Engineer: Which surface of the target does the binder cover?

Analyst: A patch of strands and neighboring loops, mixing aromatic, aliphatic and charged side chains, on an arrestin-like N-terminal domain-containing protein from an Armatimonadota bacterium. All structures and binding outcomes here come from computation, not measurement.

Engineer: The target sequence is MFSSLFRSDKADIFVSFTTGTPDVARREIPRFVPGETVSGFVEITPSENITYKRLFVRIKWRTEGKGDTDEVVWYTVQEAEGALSAGFVKTVPFTAVLPGEPWSYAGRYINIVWGVDVEIDVAWAVNPRHFAPFILAPAWTMPASPVKSIER

The starting design, a 64-residue helical minibinder, is MSKEAQELVNDGVFKALNLAKFFKKEGKKEKIKKFFYKPMEELDFSEEDKKEIEKVYEEIEKLL

Folding the sequences together gives this model.
Amino acid sequence: MFSSLFRSDKADIFVSFTTGTPDVARREIPRFVPGETVSGFVEITPSENITYKRLFVRIKWRTEGKGDTDEVVWYTVQEAEGALSAGFVKTVPFTAVLPGEPWSYAGRYINIVWGVDVEIDVAWAVNPRHFAPFILAPAWTMPASPVKSIER
Amino acid sequence: MSKEAQELVNDGVFKALNLAKFFKKEGKKEKIKKFFYKPMEELDFSEEDKKEIEKVYEEIEKLL
Repeated sequence: MFSSLFRSDKADIFVSFTTGTPDVARREIPRFVPGETVSGFVEITPSENITYKRLFVRIKWRTEGKGDTDEVVWYTVQEAEGALSAGFVKTVPFTAVLPGEPWSYAGRYINIVWGVDVEIDVAWAVNPRHFAPFILAPAWTMPASPVKSIER
Repeated sequence: MSKEAQELVNDGVFKALNLAKFFKKEGKKEKIKKFFYKPMEELDFSEEDKKEIEKVYEEIEKLL
């Protein structure tokens, strides 16, 4: 079980993964191999009544670091107009089969990061949003069989 | 080339080879060029290191 929480003035967003294995290097982050199913649920607890135009749970990757940011959405769960009642939990499940590529990559200057991106599209305010990372990489990229090219 | 320059090359090559398929054909070459050149503008490399990074981009360009 892996979880990630975002707190804001209007809502707390909690993402839980029910599939995946602990990443060897970052044990708090779930790891998936190509073709594996990522599953879990989002729990949204509003601190006030919220009316939203759309609620999105997206599975995507993006680049981070130096240079331009690139991003691709792989899978989307969306809900049409609705409301969140103060203090009541809204639960949105997600499940998707992950692709073969791109693999997660942690470089010195440039990263490729997969995650679950939750966005509540509201009028007249900044949208509450949370990104919960996970790893997509082949099993053979585990640290046990290193490519030791670190010597210059 | 320095360790720092080699690491940028490693990152840029990984990004290019694994992400190129997600970009539209028009403008792909210029987008991938920026994977190397924009970080060089944002970081402080020697002129020798910059030349080596540019040579790597030129090899990647041939594969596009």

With that design as the running best, is predicted binding lower or higher after the binder changes L8F/K31E/K38Q?

Analyst: Much lower. L8 in helix 1 rests on target Y109, while K31 and K38 in helix 2 form salt bridges with target D70 and D68. Removing both positive charges and adding a negative one probably suits this acidic patch badly, though the mutant has no reliable pose to check.

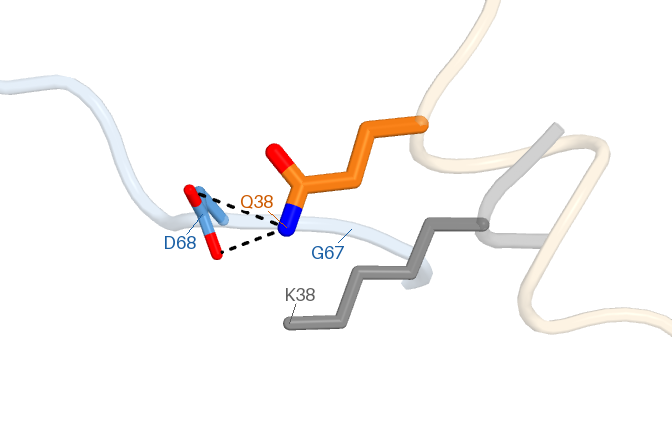
K38Q beside target G67 and D68, with the old side chain gray, the new one orange and target residues blue. These views use one predicted model apiece and draw its polar contacts as dashes; some don't hold up in repeat predictions, and the text doesn't count them.

Engineer: Claim: D11N/F22Y binds better than the running best. Agree or disagree?

Analyst: Disagree; it is predicted to bind far worse. In helix 1, D11 hydrogen-bonds to target Y105 and the backbone of R108, Y109 and I110, and F22 lies against target W61, E101 and P102. Asparagine lacks the charge that suits backbone NH groups, but with placement uncertain, the added hydroxyl at 22 could also matter.

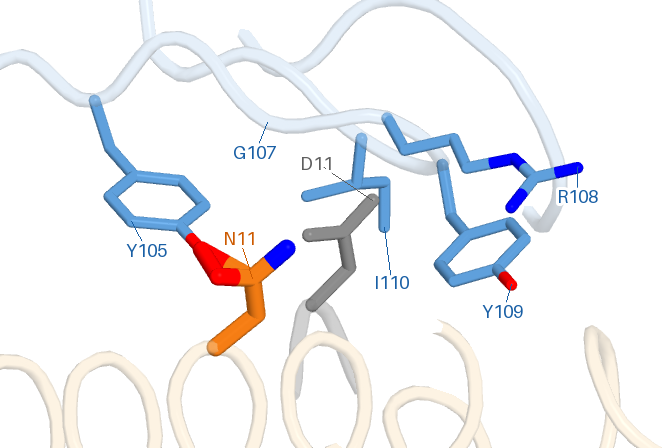
D11N beside target Y105 and G107 through I110.

Engineer: Is F14H/E42S a better binder than the running best?

Analyst: No, a far poorer one in the predictions. F14 in helix 1 covers target Y105 and I112, and E42 in helix 2 hydrogen-bonds to the target's G67 backbone. Histidine is more polar and serine shorter, so either could cost contact; no dependable pose emerges.

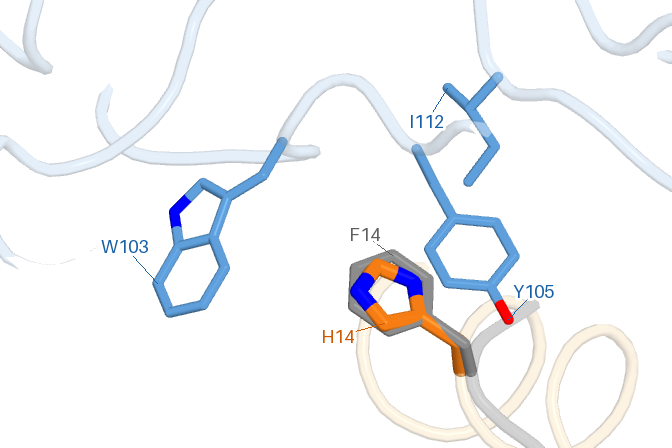
F14H, overlaid on the earlier pose, near target W103, Y105 and I112.

Engineer: Does E7Y/E42A strengthen binding?

Analyst: No, predicted binding gets much weaker. E7 in helix 1 pairs with target R108. Tyrosine cannot keep that salt bridge, nor alanine the side-chain hydrogen bond at 42, but without a trustworthy model of the complex, neither loss is an established cause.

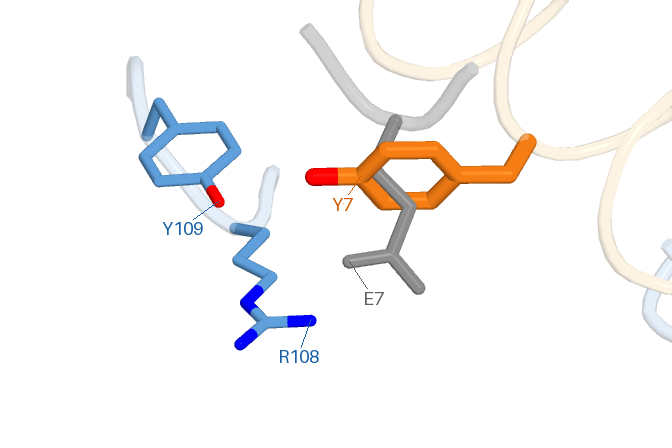
E7Y, overlaid on the earlier pose, near target R108 and Y109.

Engineer: Is D11L/F14I/K15E an improvement over the running best?

Analyst: No, it is modelled as a large step backward, with no settled placement. Leucine cannot make D11's hydrogen bonds, and isoleucine drops the ring at 14. K15 in helix 1 touches target T63 and I110 and pairs with D70, which glutamate may repel.

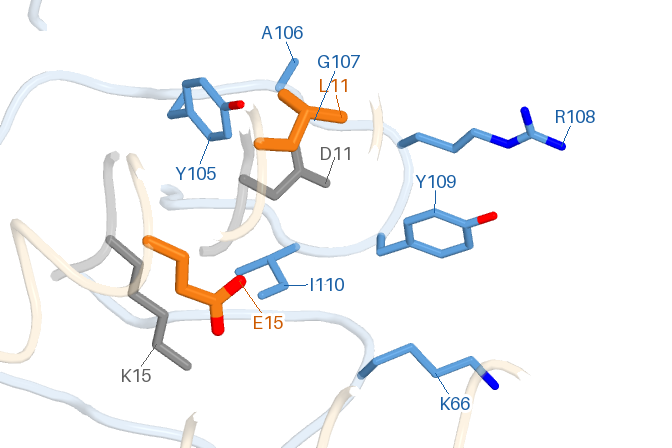
K15E and D11L, overlaid on the earlier pose, near target K66 and Y105 through I110.

Engineer: Would N10D/E42H strengthen the binder's grip?

Analyst: No, the predicted grip weakens. N10 in helix 1 only grazes target Y105, and histidine may not reproduce E42's bond to the target's G67 backbone. The pose is uncertain, and these contacts explain little.

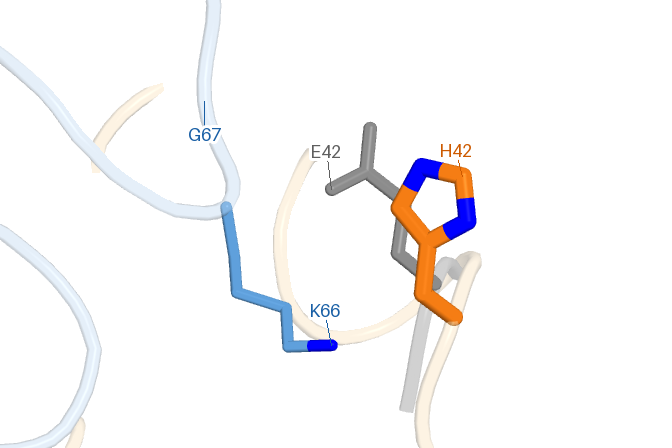
E42H beside target K66 and G67.

Engineer: Is binding lower or higher after L8W/D11E/K38T?

Analyst: Lower, by prediction. Glutamate keeps D11's charge but may be too long for the target loop. Tryptophan also adds bulk by target Y109, and threonine forfeits the salt bridge to target D68. No clear pose separates these possibilities.

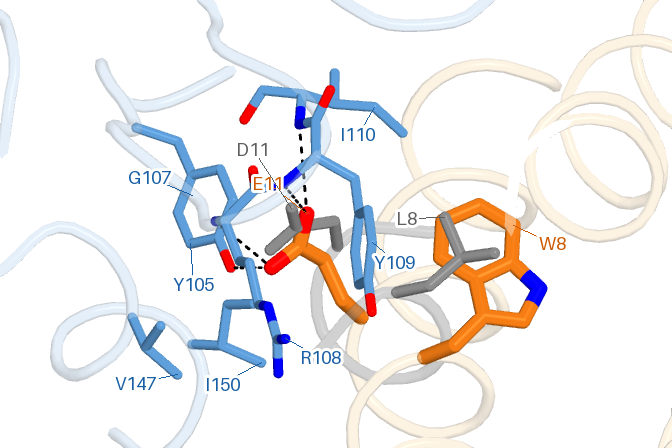
D11E and L8W with target Y105, G107 through I110, V147 and I150.

Engineer: Claim: D11Y/P39E beats the running best. Agree or disagree?

Analyst: Disagree; its computed binding is far worse and its position unresolved. Tyrosine puts a large ring where a small carboxylate meets the target backbone. P39 in helix 2 nestles against target K66 and G67, a fit glutamate may also spoil.

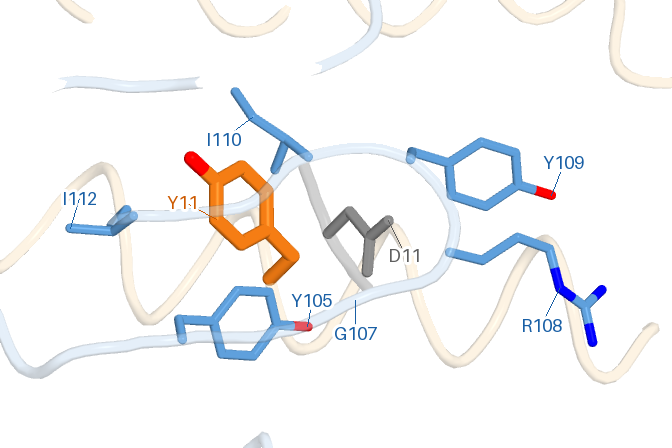
D11Y beside target Y105, G107 through I110, and I112.

Engineer: Is D11F/L19F/F35H the better binder?

Analyst: No, it is expected to be much poorer. Phenylalanine offers no hydrogen bonds at 11. L19 in helix 1 sits among target W61, P102 and I112, while F35 in helix 2 just brushes target D70 and I110. Losing D11 is a plausible cause, but the mutant cannot be placed reliably.

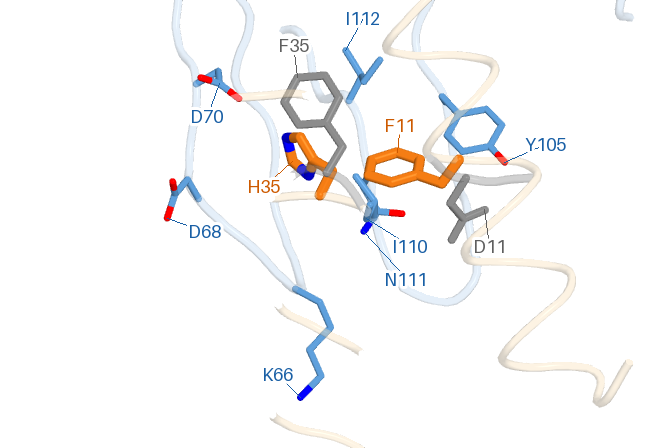
D11F and F35H, overlaid on the earlier pose, near target K66, D68, D70, Y105 and I110 through I112.

Engineer: Does L8P/L19F strengthen binding?

Analyst: No, modelled binding falls sharply, leaving no credible pose. Proline lacks the backbone NH a helix needs, so it may distort helix 1 near target Y109. The larger ring at 19 cannot be judged separately.

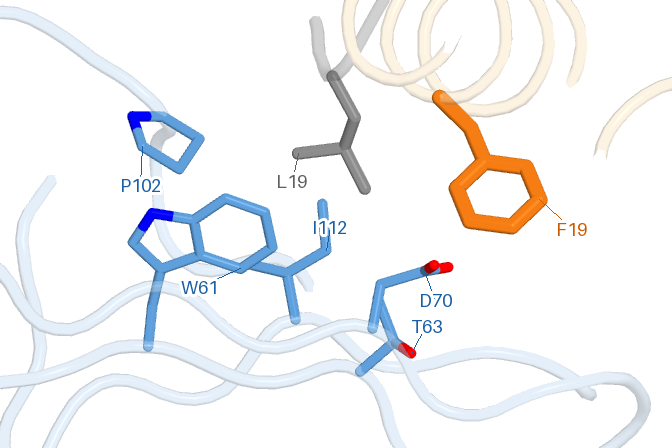
L19F, overlaid on the earlier pose, near target W61, T63, D70, P102 and I112.

Engineer: Is F22N/E42Q/L43V an improvement?

Analyst: No, a big predicted step backward. Asparagine puts a polar group by target W61 and P102, glutamine neutralizes 42, and valine shortens L43, a loop residue leaning on target K66 and Y109. Lost hydrophobic contact may be responsible, although the pose is in doubt.

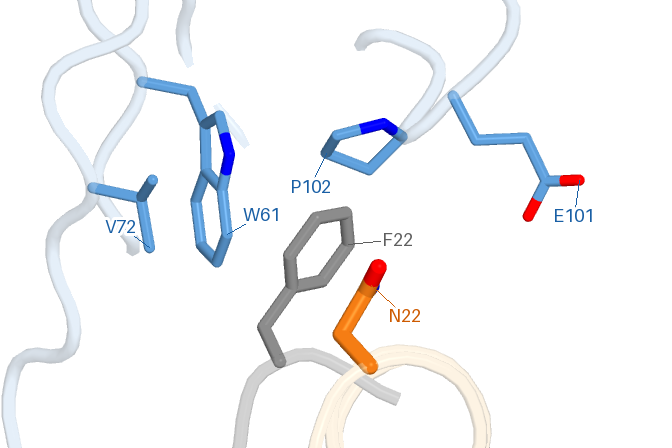
F22N, overlaid on the earlier pose, near target W61, V72, E101 and P102.

Engineer: Would K3E/K15V/I60L tighten the grip?

Analyst: Yes, predicted binding strengthens greatly, and this becomes the running best. V15 keeps contact with target I110 but gives up T63 and the D70 salt bridge. Binder F35 now packs against target T63 and G67, and binder K34 against target D68, while E7 loses its salt bridge to target R108.

A compact hydrophobic residue at 15 may let helix 2 settle closer. Positions 3 and 60, in helices 1 and 3, make no lasting target contact, but they change too, so valine cannot take sole credit.

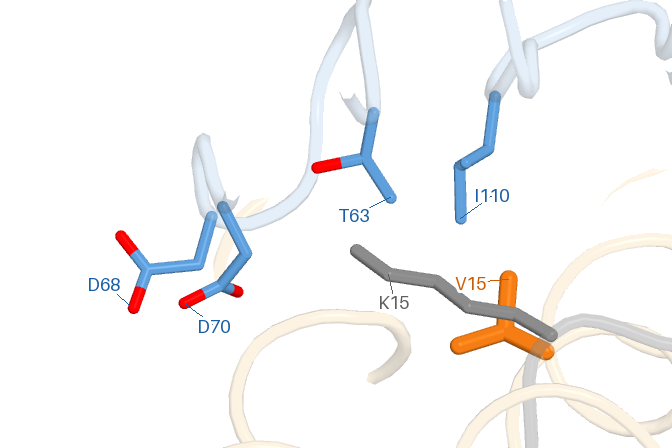
K15V beside target T63, D68, D70 and I110.

Engineer: From that running best, is binding lower or higher after N18S/L19F?

Analyst: Neither; the prediction is essentially the same, so it is not kept. F19 holds target W61 but trades P102 and I112 for T63 and D70. Position 18 in helix 1 touches the target only lightly either way. Binder V15 gains target I112 while binder F23 loses target D70, so gains and losses may cancel.

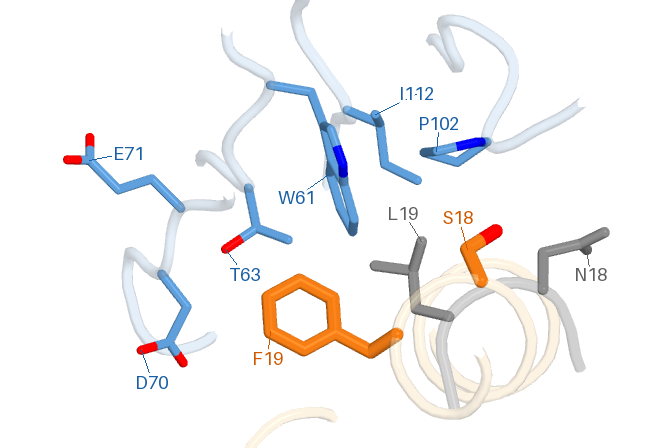
L19F and N18S with target W61, T63, D70, E71, P102 and I112.

Engineer: Claim: K31E/E42L binds better than the running best. Agree or disagree?

Analyst: Disagree; it is predicted to bind far worse. E31 puts a negative charge near target D70, replacing a salt bridge with likely repulsion, and binder F23 and K34 lose target D70 and D68, respectively. L42 packs against target K66, which E42 now only skims, but that apparently cannot compensate.

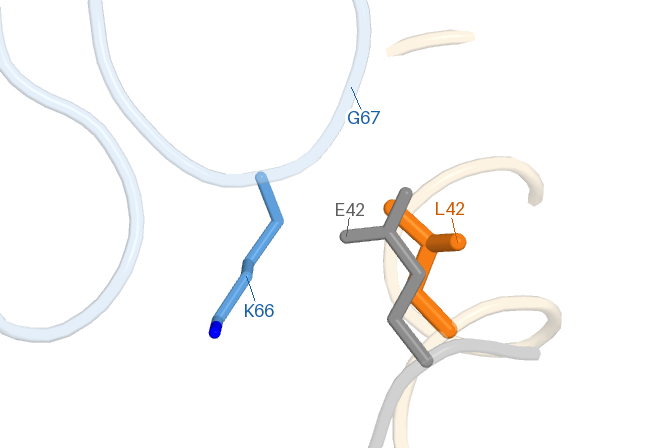
E42L beside target K66 and G67.

Engineer: Is L8F/E42K/F45W a better binder than the running best?

Analyst: No, far poorer as modelled. F8 still meets target Y109, loop position 45 still hardly reaches it, and K42 gains a hydrogen bond to the target's K66 backbone. Binder F14 loses target I112, and E7 swaps its packing for a salt bridge to target R108. These shifts do not readily explain so large a drop.

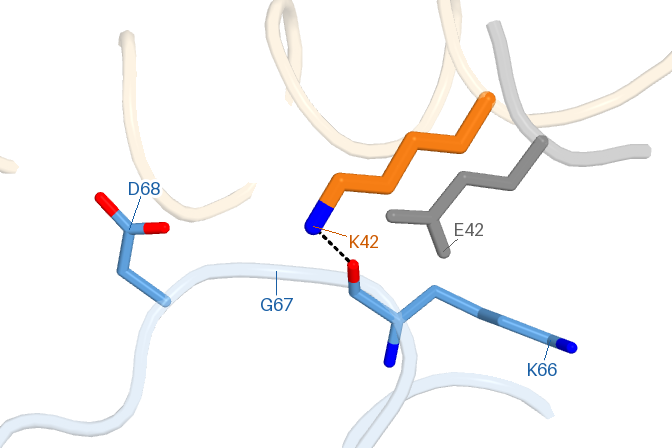
E42K beside target K66, G67 and D68.

Engineer: Does F22L/G27K strengthen binding?

Analyst: Yes, predicted binding strengthens, and both changes carry forward. L22 keeps target P102 but releases W61 and E101. Binder F14 gains target W103, and binder N18 hydrogen-bonds to its backbone, so the smaller side chain may let helix 1 approach that loop. K27 has no steady target contact, yet replacing glycine could stabilize helix 2, and the two effects are not separated.

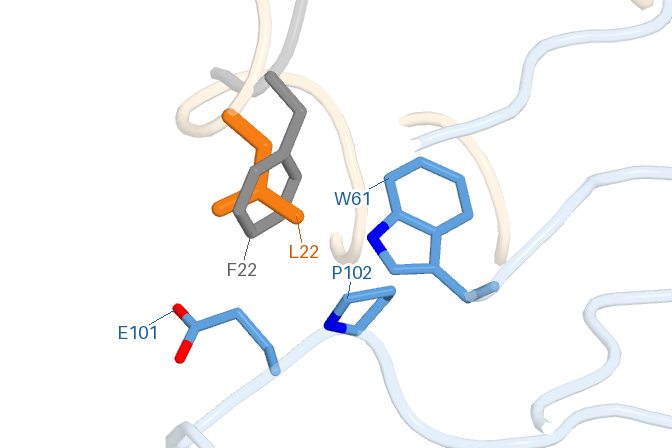
F22L beside target W61, E101 and P102.

Engineer: Is D11W/N18L an improvement over the running best?

Analyst: No, it is a large computed step backward, without a convincing pose. Tryptophan cannot mimic D11's hold on the target's R108 to I110 backbone, and leucine cannot keep N18's hydrogen bond to target W103. Both polar anchors go together, which probably explains the loss.

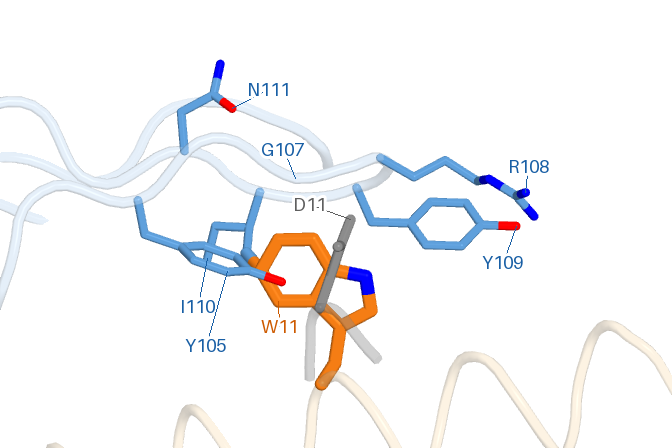
D11W beside target Y105 and G107 through N111.

Engineer: Which design is best overall?

Analyst: The one carrying K3E/K15V/F22L/G27K/I60L, with a confidently modelled interface and far better predicted binding than the start. Its sequence is MSEEAQELVNDGVFVALNLAKLFKKEKKKEKIKKFFYKPMEELDFSEEDKKEIEKVYEELEKLL

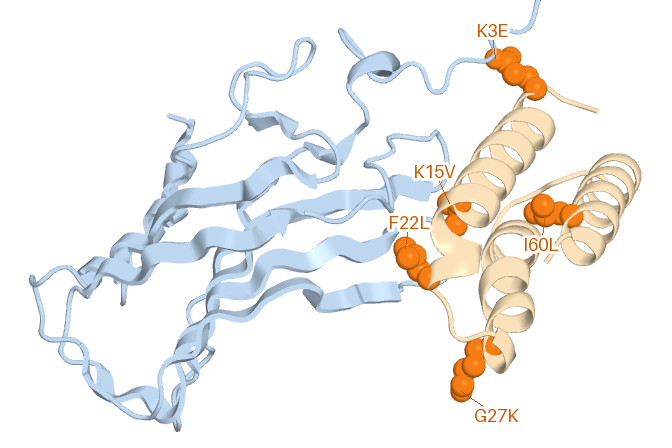
The final complex, target pale blue and binder pale orange, with side chains that differ from the start as orange spheres.

Engineer: What does this target want from a binder?

Analyst: The predictions favor aspartate at binder position 11, hydrogen-bonded to target Y105 and the R108 to I110 backbone. Every mutant replacing it fares worse, though always alongside other changes. Asparagine at 18 adds a bond to the target's W103 backbone.

Around these, they favor hydrophobic side chains: L8 and L43 on target Y109, F14 on target W103, Y105 and I112, and L19 and F35 over the target's strands, with P39 against target K66 and G67. The best design has the smaller valine at 15 and leucine at 22. At the edges, binder K31, K34 and K38 complement target D70 and D68, binder K21 pairs with target E101, and binder E4 with target R108.

They argue against negative charge facing target D70, proline within helix 1, and bulky or uncharged replacements for D11.